Student: The target is a nuclear transport factor 2 family protein from an unclassified Streptomyces.

Target sequence: MSNISTHKAMDRAFNERDWETVKKLLHPDCAFTDQPRAHTSKGIQEAVADMQNWVRGFSDARAEQIRYIDGGATTVALFQGRGINDGPLGEQQPATNKRMDVAFCEVMHYDEAGKVTGGELYYDALTQLIQLGLAQPPTMG

Starting binder: SRTETEEVIFIANVLHGLLQLLKEGKEDEIEKILKKLTKEEFEKLQQFTKANLPAAAAKAIIQSSDETREYIKGLAKMTQFLDKFGEKFIDKN

Computed backbone of the complex, before any changes:
Amino acid sequence: MSNISTHKAMDRAFNERDWETVKKLLHPDCAFTDQPRAHTSKGIQEAVADMQNWVRGFSDARAEQIRYIDGGATTVALFQGRGINDGPLGEQQPATNKRMDVAFCEVMHYDEAGKVTGGELYYDALTQLIQLGLAQPPTMG
Amino acid sequence: SRTETEEVIFIANVLHGLLQLLKEGKEDEIEKILKKLTKEEFEKLQQFTKANLPAAAAKAIIQSSDETREYIKGLAKMTQFLDKFGEKFIDKN
């Protein structure tokens, strides 16, 4: 299976909540960085847990309108990440019940066996938090 | 004292206010705010600002609009401003 086909399978698996497929495609030593959060998930269990945390915050979370760029040993998915914030964000931020619809840039890297060794997630987190009503400029003080 | 999510929300609110000040040409007010941040908060602001830019830029390539282009310009200008401020701040602390 080509690296780009693996990236497509990963995004489909997320949309379907097919965590067994995600685990199968990941290298045991994988590392994924959520760039706006500056958070790195290390290994298969942490990587899956981070994906599940997205779904916990947005139970209808989906990557939609996905376009792929095939860079060989690196692939990129560009998509709109969409969902209603109907669950908590992290440990203590309660649901806002507002909709997220923002751009994502999802980068994945591969070993020679075609396993996903890691990736970086970039997204318009400022717009996301504004859409959720969580980011507003303070009154100038 | 803040959880990870609370910290991201705090940084996002700072960035949103700074982008408005930058649009208004109020760089002295931006510097006053940046001086109130801890080193850790400033570094997280730098990282957060940079981390939003690739997705916003990719959207502009696919689906261009004046609003998207102005937002991207704001993020790019703020990234440069924070880099310059960080060099000055680190050199003096």

All structures and outcomes here are computed predictions, untested by experiment.

For the first round, what is your best estimate: does A58P strengthen, weaken or preserve binding?

Tutor: Strengthens it greatly, by this estimate. In the binder's third helix, proline rests against target Leu78 just as alanine does, while some packing elsewhere is lost. The contacts don't explain the gain. A58P enters the working design.

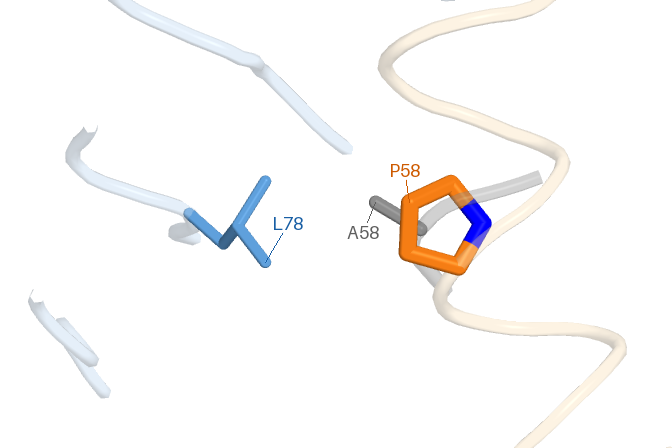
A58P beside target Leu78, with the old side chain gray, the new one orange and target residues blue. Throughout, dashed lines are the polar contacts of just the one model drawn; the description keeps to bonds found in a majority of the models.

Student: Up, down or flat: where does N52T send predicted binding?

Tutor: Up. Asn52, in the binder's third helix, touches target Asp124 and hydrogen-bonds to the backbone of Ala125 and Leu126. Threonine keeps only the Asp124 contact, so the benefit has no evident source at the interface. N52T is carried forward.

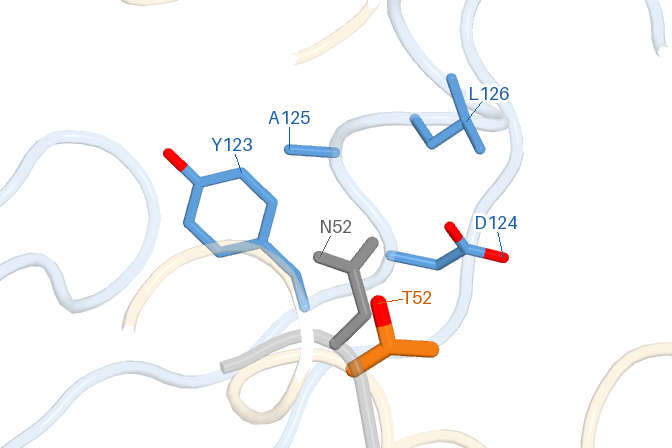
N52T with target Tyr123, Asp124, Ala125 and Leu126.

Student: Is Y71I expected to enhance binding?

Tutor: No, it sharply reduces predicted binding. From the binder's fourth helix, Tyr71 hydrogen-bonds to target Asp124 and Thr127 and lies against Asp124 and Leu126. Isoleucine makes no lasting contact, probably because it lacks both the reach and the hydroxyl. Tyrosine stays.

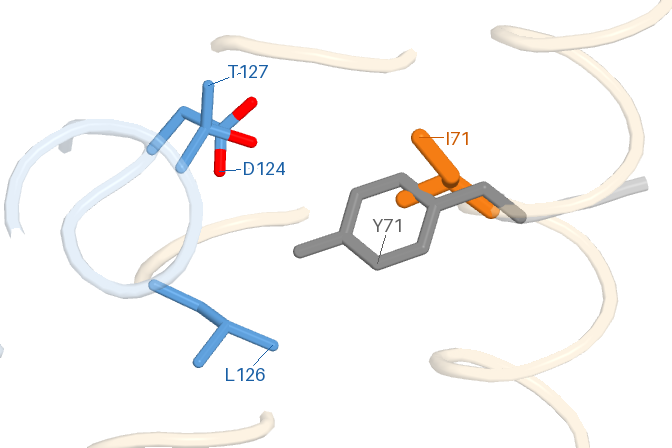
Y71I with target Asp124, Leu126 and Thr127.

Student: Does I9S bring stronger modelled binding than the working design has?

Tutor: No, modelled binding weakens greatly. Ile9, in the binder's first helix, nestles against target Gln93, Leu129 and Leu134. With serine, the binder cannot be placed reliably. A small polar group presumably covers those leucines poorly, and isoleucine is retained.

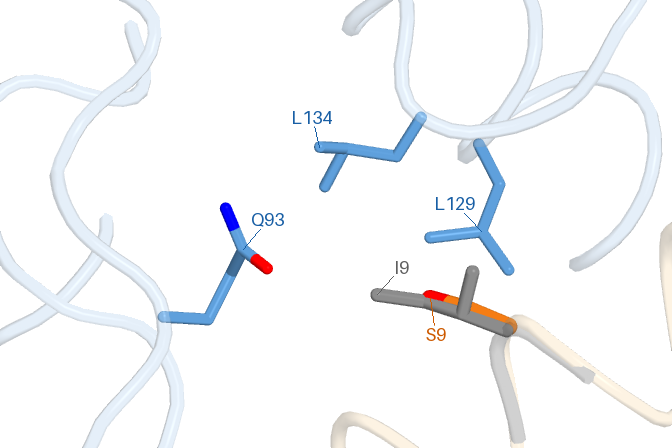
I9S, laid onto the earlier design's pose, with target Gln93, Leu129 and Leu134.

Student: Would E4R tighten or loosen the predicted grip?

Tutor: Neither, likely. Glu4, in the binder's first helix, forms a salt bridge with target Arg37 and a hydrogen bond with His39. Arginine puts a like charge near Arg37, yet lies against both residues and still bonds to His39. That may offset the repulsion, or the bridge may be worth little. Glutamate stays.

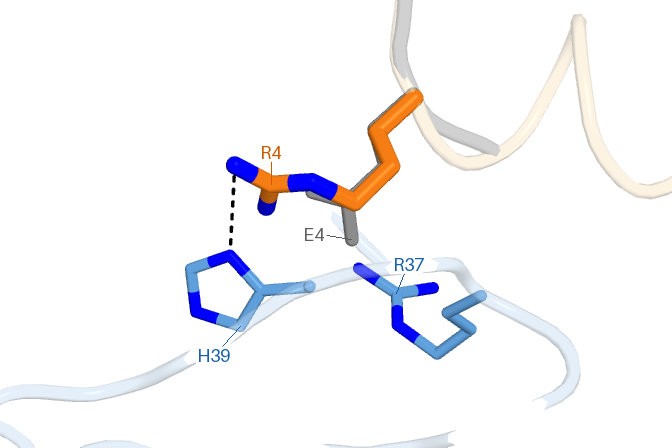
E4R with target Arg37 and His39.

Student: Would the binder be expected to bind better or worse after F48L?

Tutor: Worse, apparently. The ring of Phe48, in the binder's third helix, spans target Pro36, Ala125 and Leu126. Leucine holds only Pro36, which suggests that a hydrophobic side chain also needs the shape to bridge this patch. The substitution is dropped.

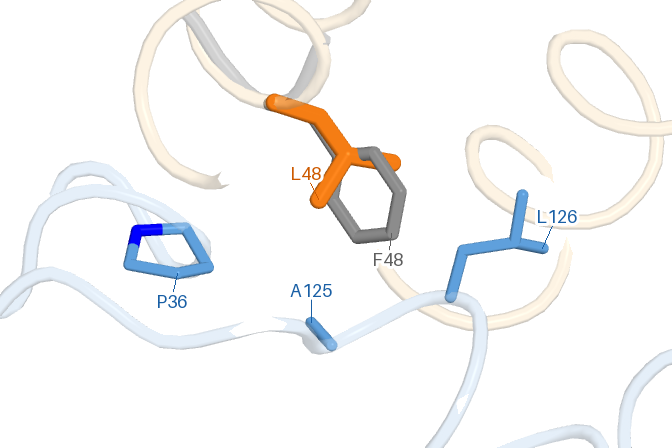
F48L with target Pro36, Ala125 and Leu126.

Student: By your estimate, does F48W strengthen, weaken or preserve binding?

Tutor: Weakens it severely, by this estimate. No dependable bound arrangement emerges, so there are no new contacts to read. The larger ring may not fit where phenylalanine meets target Pro36, Ala125 and Leu126. The binder keeps Phe48.

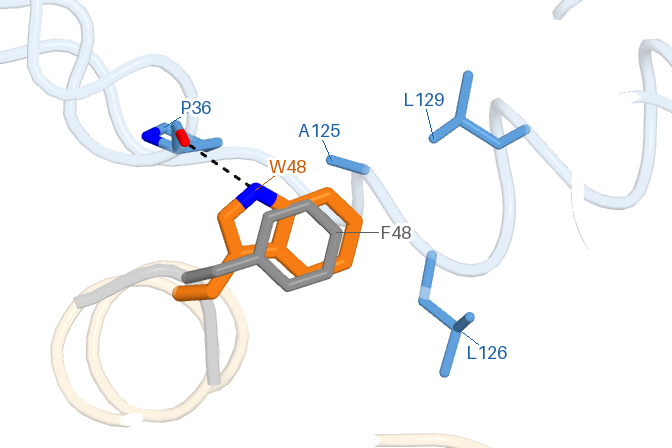
F48W with target Pro36, Ala125, Leu126 and Leu129.

Student: Up, down or flat: how does P54D affect computed binding?

Tutor: Far down. Pro54, in the binder's third helix, sits against target Cys105 and Tyr122, whereas the aspartate variant's placement is uncertain. Stripping water from a charge beside these largely nonpolar side chains is probably costly. Aspartate is not adopted.

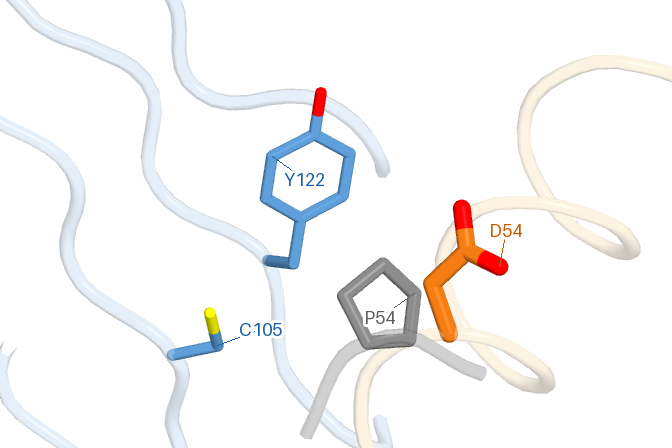
P54D with target Cys105 and Tyr122.

Student: Does P54V enhance predicted binding?

Tutor: Yes, it does. Valine keeps proline's contacts with target Cys105 and Tyr122. Nearby, binder Ala55 trades target Ala103 for Tyr122, and binder Ala51 loses a backbone hydrogen bond to target Tyr123. Valine may let the helix settle differently while keeping the site nonpolar. P54V joins the working design.

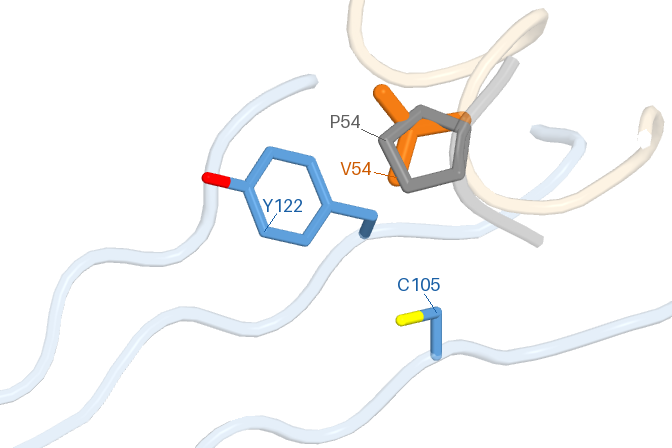
P54V with target Cys105 and Tyr122.

Student: Does A56R give stronger predicted binding than this working design?

Tutor: No, predicted binding weakens greatly. Ala56, in the binder's third helix, only grazes target Asp124. Arginine presses against it and forms a salt bridge, but binder Asn13 loses its hydrogen bond to the backbone of target Leu134. Accommodating a long, charged group may cost more than the bridge returns. Alanine stays.

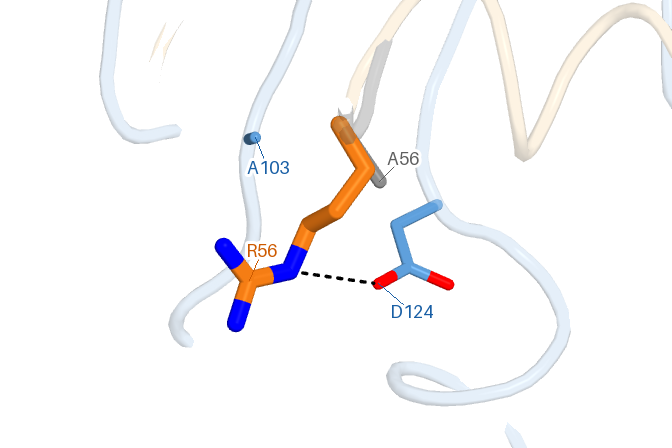
A56R with target Ala103 and Asp124.

Student: Would E24D tighten or loosen the modelled grip?

Tutor: Neither, likely. Glu24, in the binder's first helix, just brushes target Met140, and the shorter aspartate has no stable partner. Binder Ile9 slips off target Leu129 without evident cost. The working design is unchanged.

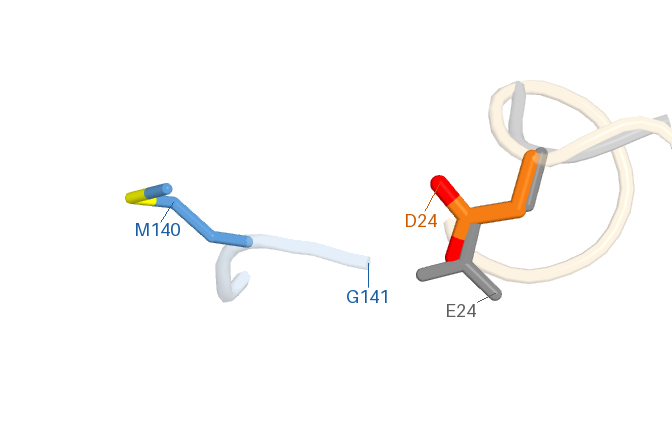
E24D with target Met140 and Gly141.

Student: Would predicted binding be better or worse after E24L?

Tutor: Neither, it should be similar. Leucine could in principle pair with a methionine, but it finds no steady hold on target Met140, and binder Ile9 again leaves target Leu129. Position 24 seems too peripheral to matter much, and glutamate remains.

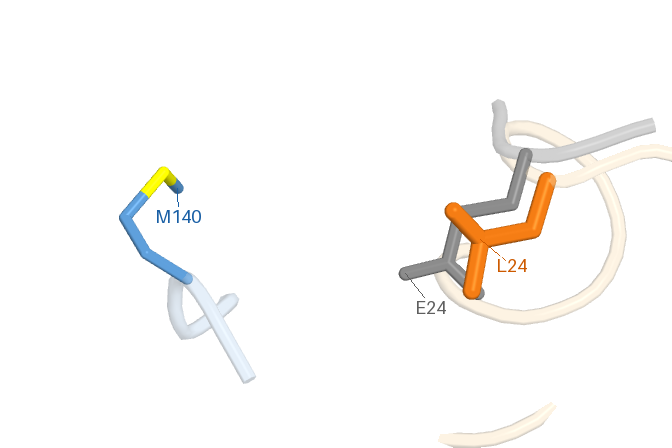
E24L with target Met140.

Student: What is your estimate for T5I: is binding strengthened, weakened or preserved?

Tutor: Preserved, by this estimate. Thr5, in the binder's first helix, touches target Leu89 and Gln93 and hydrogen-bonds to the Leu89 backbone. Isoleucine gives up that bond but still meets both loop residues, so packing may be enough here. Threonine is kept.

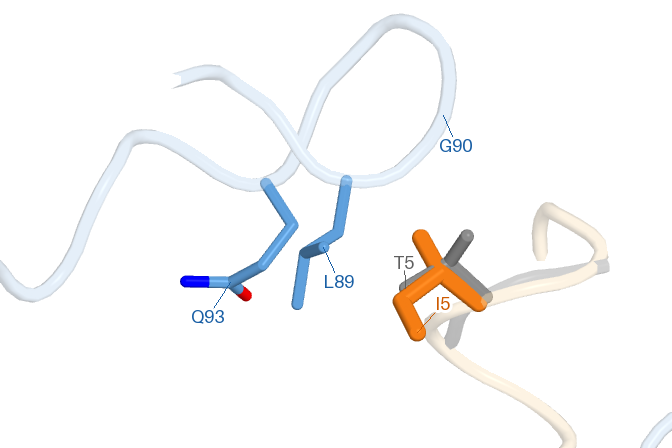
T5I with target Leu89, Gly90 and Gln93.

Student: Is computed binding up, down or flat with A55V?

Tutor: Down, by a lot. Ala55, in the binder's third helix, fits against target Phe104, Tyr122 and Tyr123. Valine adds Ala103, Cys105 and Asp124, but binder Val54 loses target Cys105 and binder Ile9 loses target Leu129. The extra contacts probably reflect crowding in a tight space. Alanine stays.

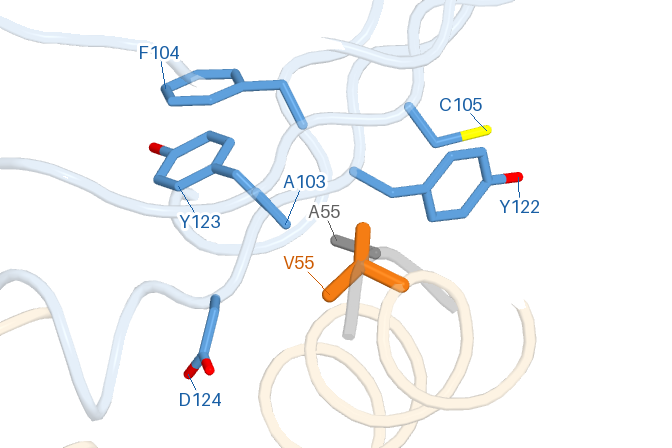
A55V with target Ala103, Phe104, Cys105, Tyr122, Tyr123 and Asp124.

Student: Does Y71M enhance modelled binding?

Tutor: No, modelled binding falls steeply. Methionine only skims target Asp124 and Thr127, without tyrosine's hydrogen bonds or its contact with Leu126. As with isoleucine, hydrophobic character alone seems insufficient, though neither round separates the ring's contribution from the hydroxyl's. The binder keeps Tyr71.

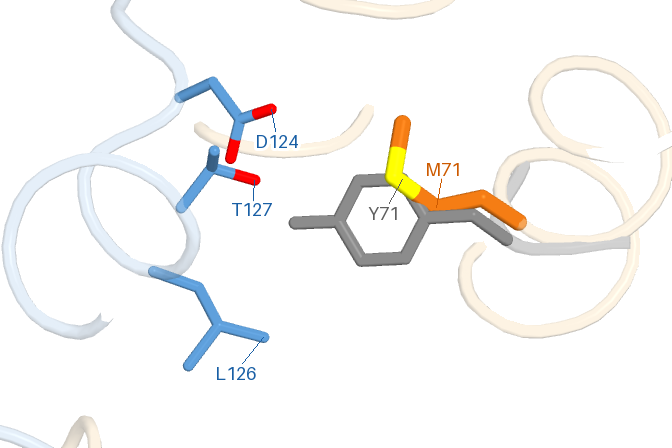
Y71M with target Asp124, Leu126 and Thr127.

Student: Is A56L predicted to bind more strongly than the working design?

Tutor: No, the predictions roughly match. Leucine turns alanine's faint touch on target Asp124 into real packing, with no benefit. Since this much bulk is tolerated, arginine's trouble more likely lies in its charge or length. Alanine is retained.

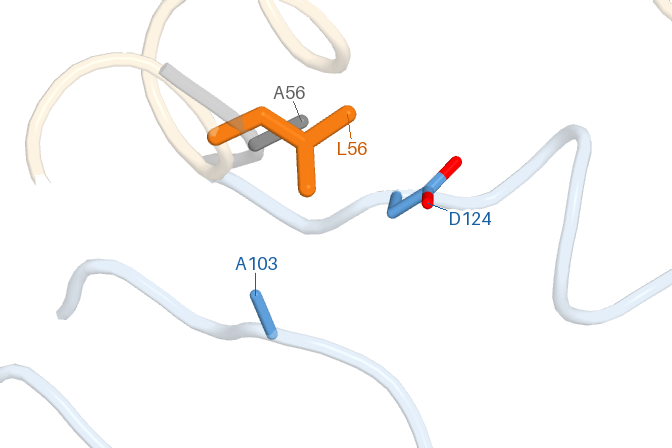
A56L with target Ala103 and Asp124.

Student: Would A55G tighten or loosen the expected grip?

Tutor: Neither, likely. Without alanine's methyl group, contact with target Phe104, Tyr122 and Tyr123 becomes faint. The same contacts elsewhere disappear as with A55V, so those losses alone hardly explain valine's result, and excess bulk remains the likelier cause. Glycine is not carried forward.

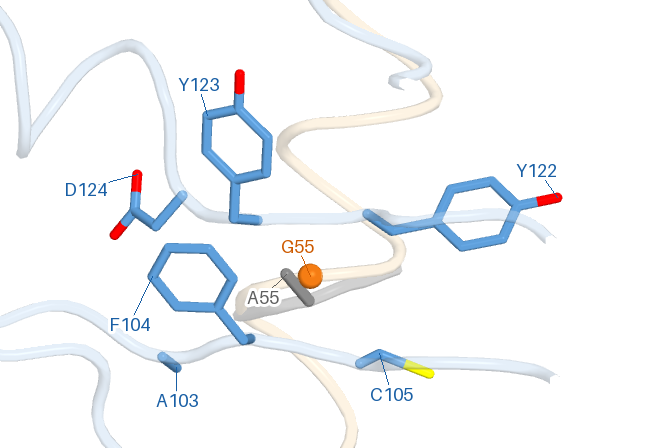
A55G with target Ala103, Phe104, Cys105, Tyr122, Tyr123 and Asp124.

Student: Would modelled binding be better or worse after A51M?

Tutor: Much worse, apparently. Ala51, in the binder's third helix, lies against target Gln35 and Pro36. Methionine also reaches Tyr122, while binder Ala55 gains target Asp124 and binder Val54 loses target Cys105. The longer side chain may disturb how the helix sits, and it is left out.

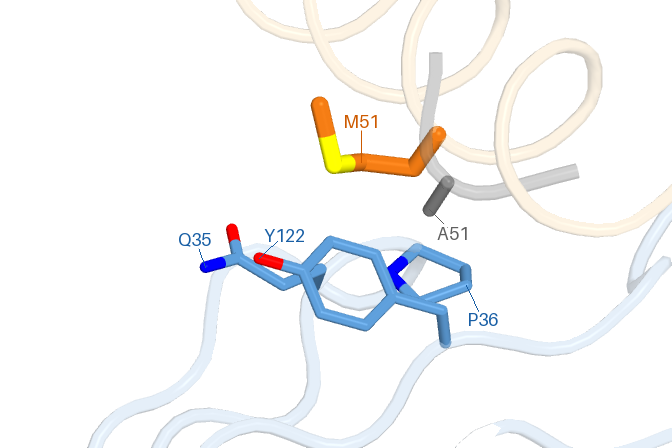
A51M with target Gln35, Pro36 and Tyr122.

Student: Which design comes out best overall?

Tutor: The one carrying N52T, P54V and A58P. It is predicted to bind far better than the start, and its interface is modelled with confidence.

Final binder: SRTETEEVIFIANVLHGLLQLLKEGKEDEIEKILKKLTKEEFEKLQQFTKATLVAAAPKAIIQSSDETREYIKGLAKMTQFLDKFGEKFIDKN

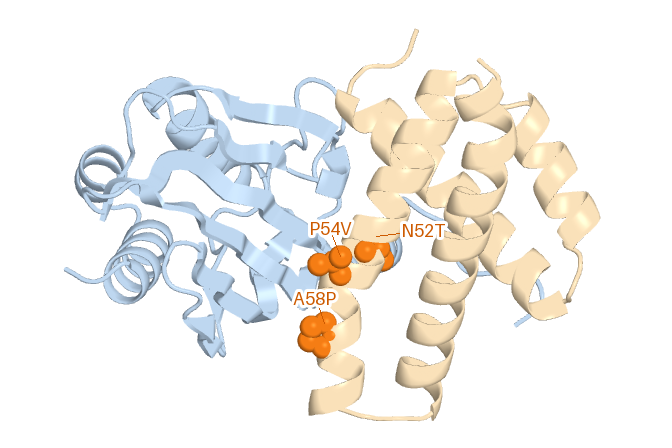
The final complex, with the target pale blue, the binder pale orange and the side chains from N52T, P54V and A58P as orange spheres.

Student: What does this target want from a binder?

Tutor: The predictions favor a hydrophobic Ile9 against target Leu129 and Leu134, Phe48 bridging target Pro36, Ala125 and Leu126, and Tyr71 hydrogen-bonding to target Asp124 and Thr127. Along the binder's third helix, they favor small residues at 51 and 55, and nonpolar valine at 54 facing target Cys105 and Tyr122. They also prefer threonine at 52 and proline at 58, for reasons the contacts leave open. Binder positions 4, 5 and 24 tolerate the substitutions tried.

They argue against serine at 9, leucine or tryptophan at 48, isoleucine or methionine at 71, added bulk at 51 or 55, aspartate at 54 and arginine at 56. Fitting the available space appears to matter more than adding contacts, even a salt bridge.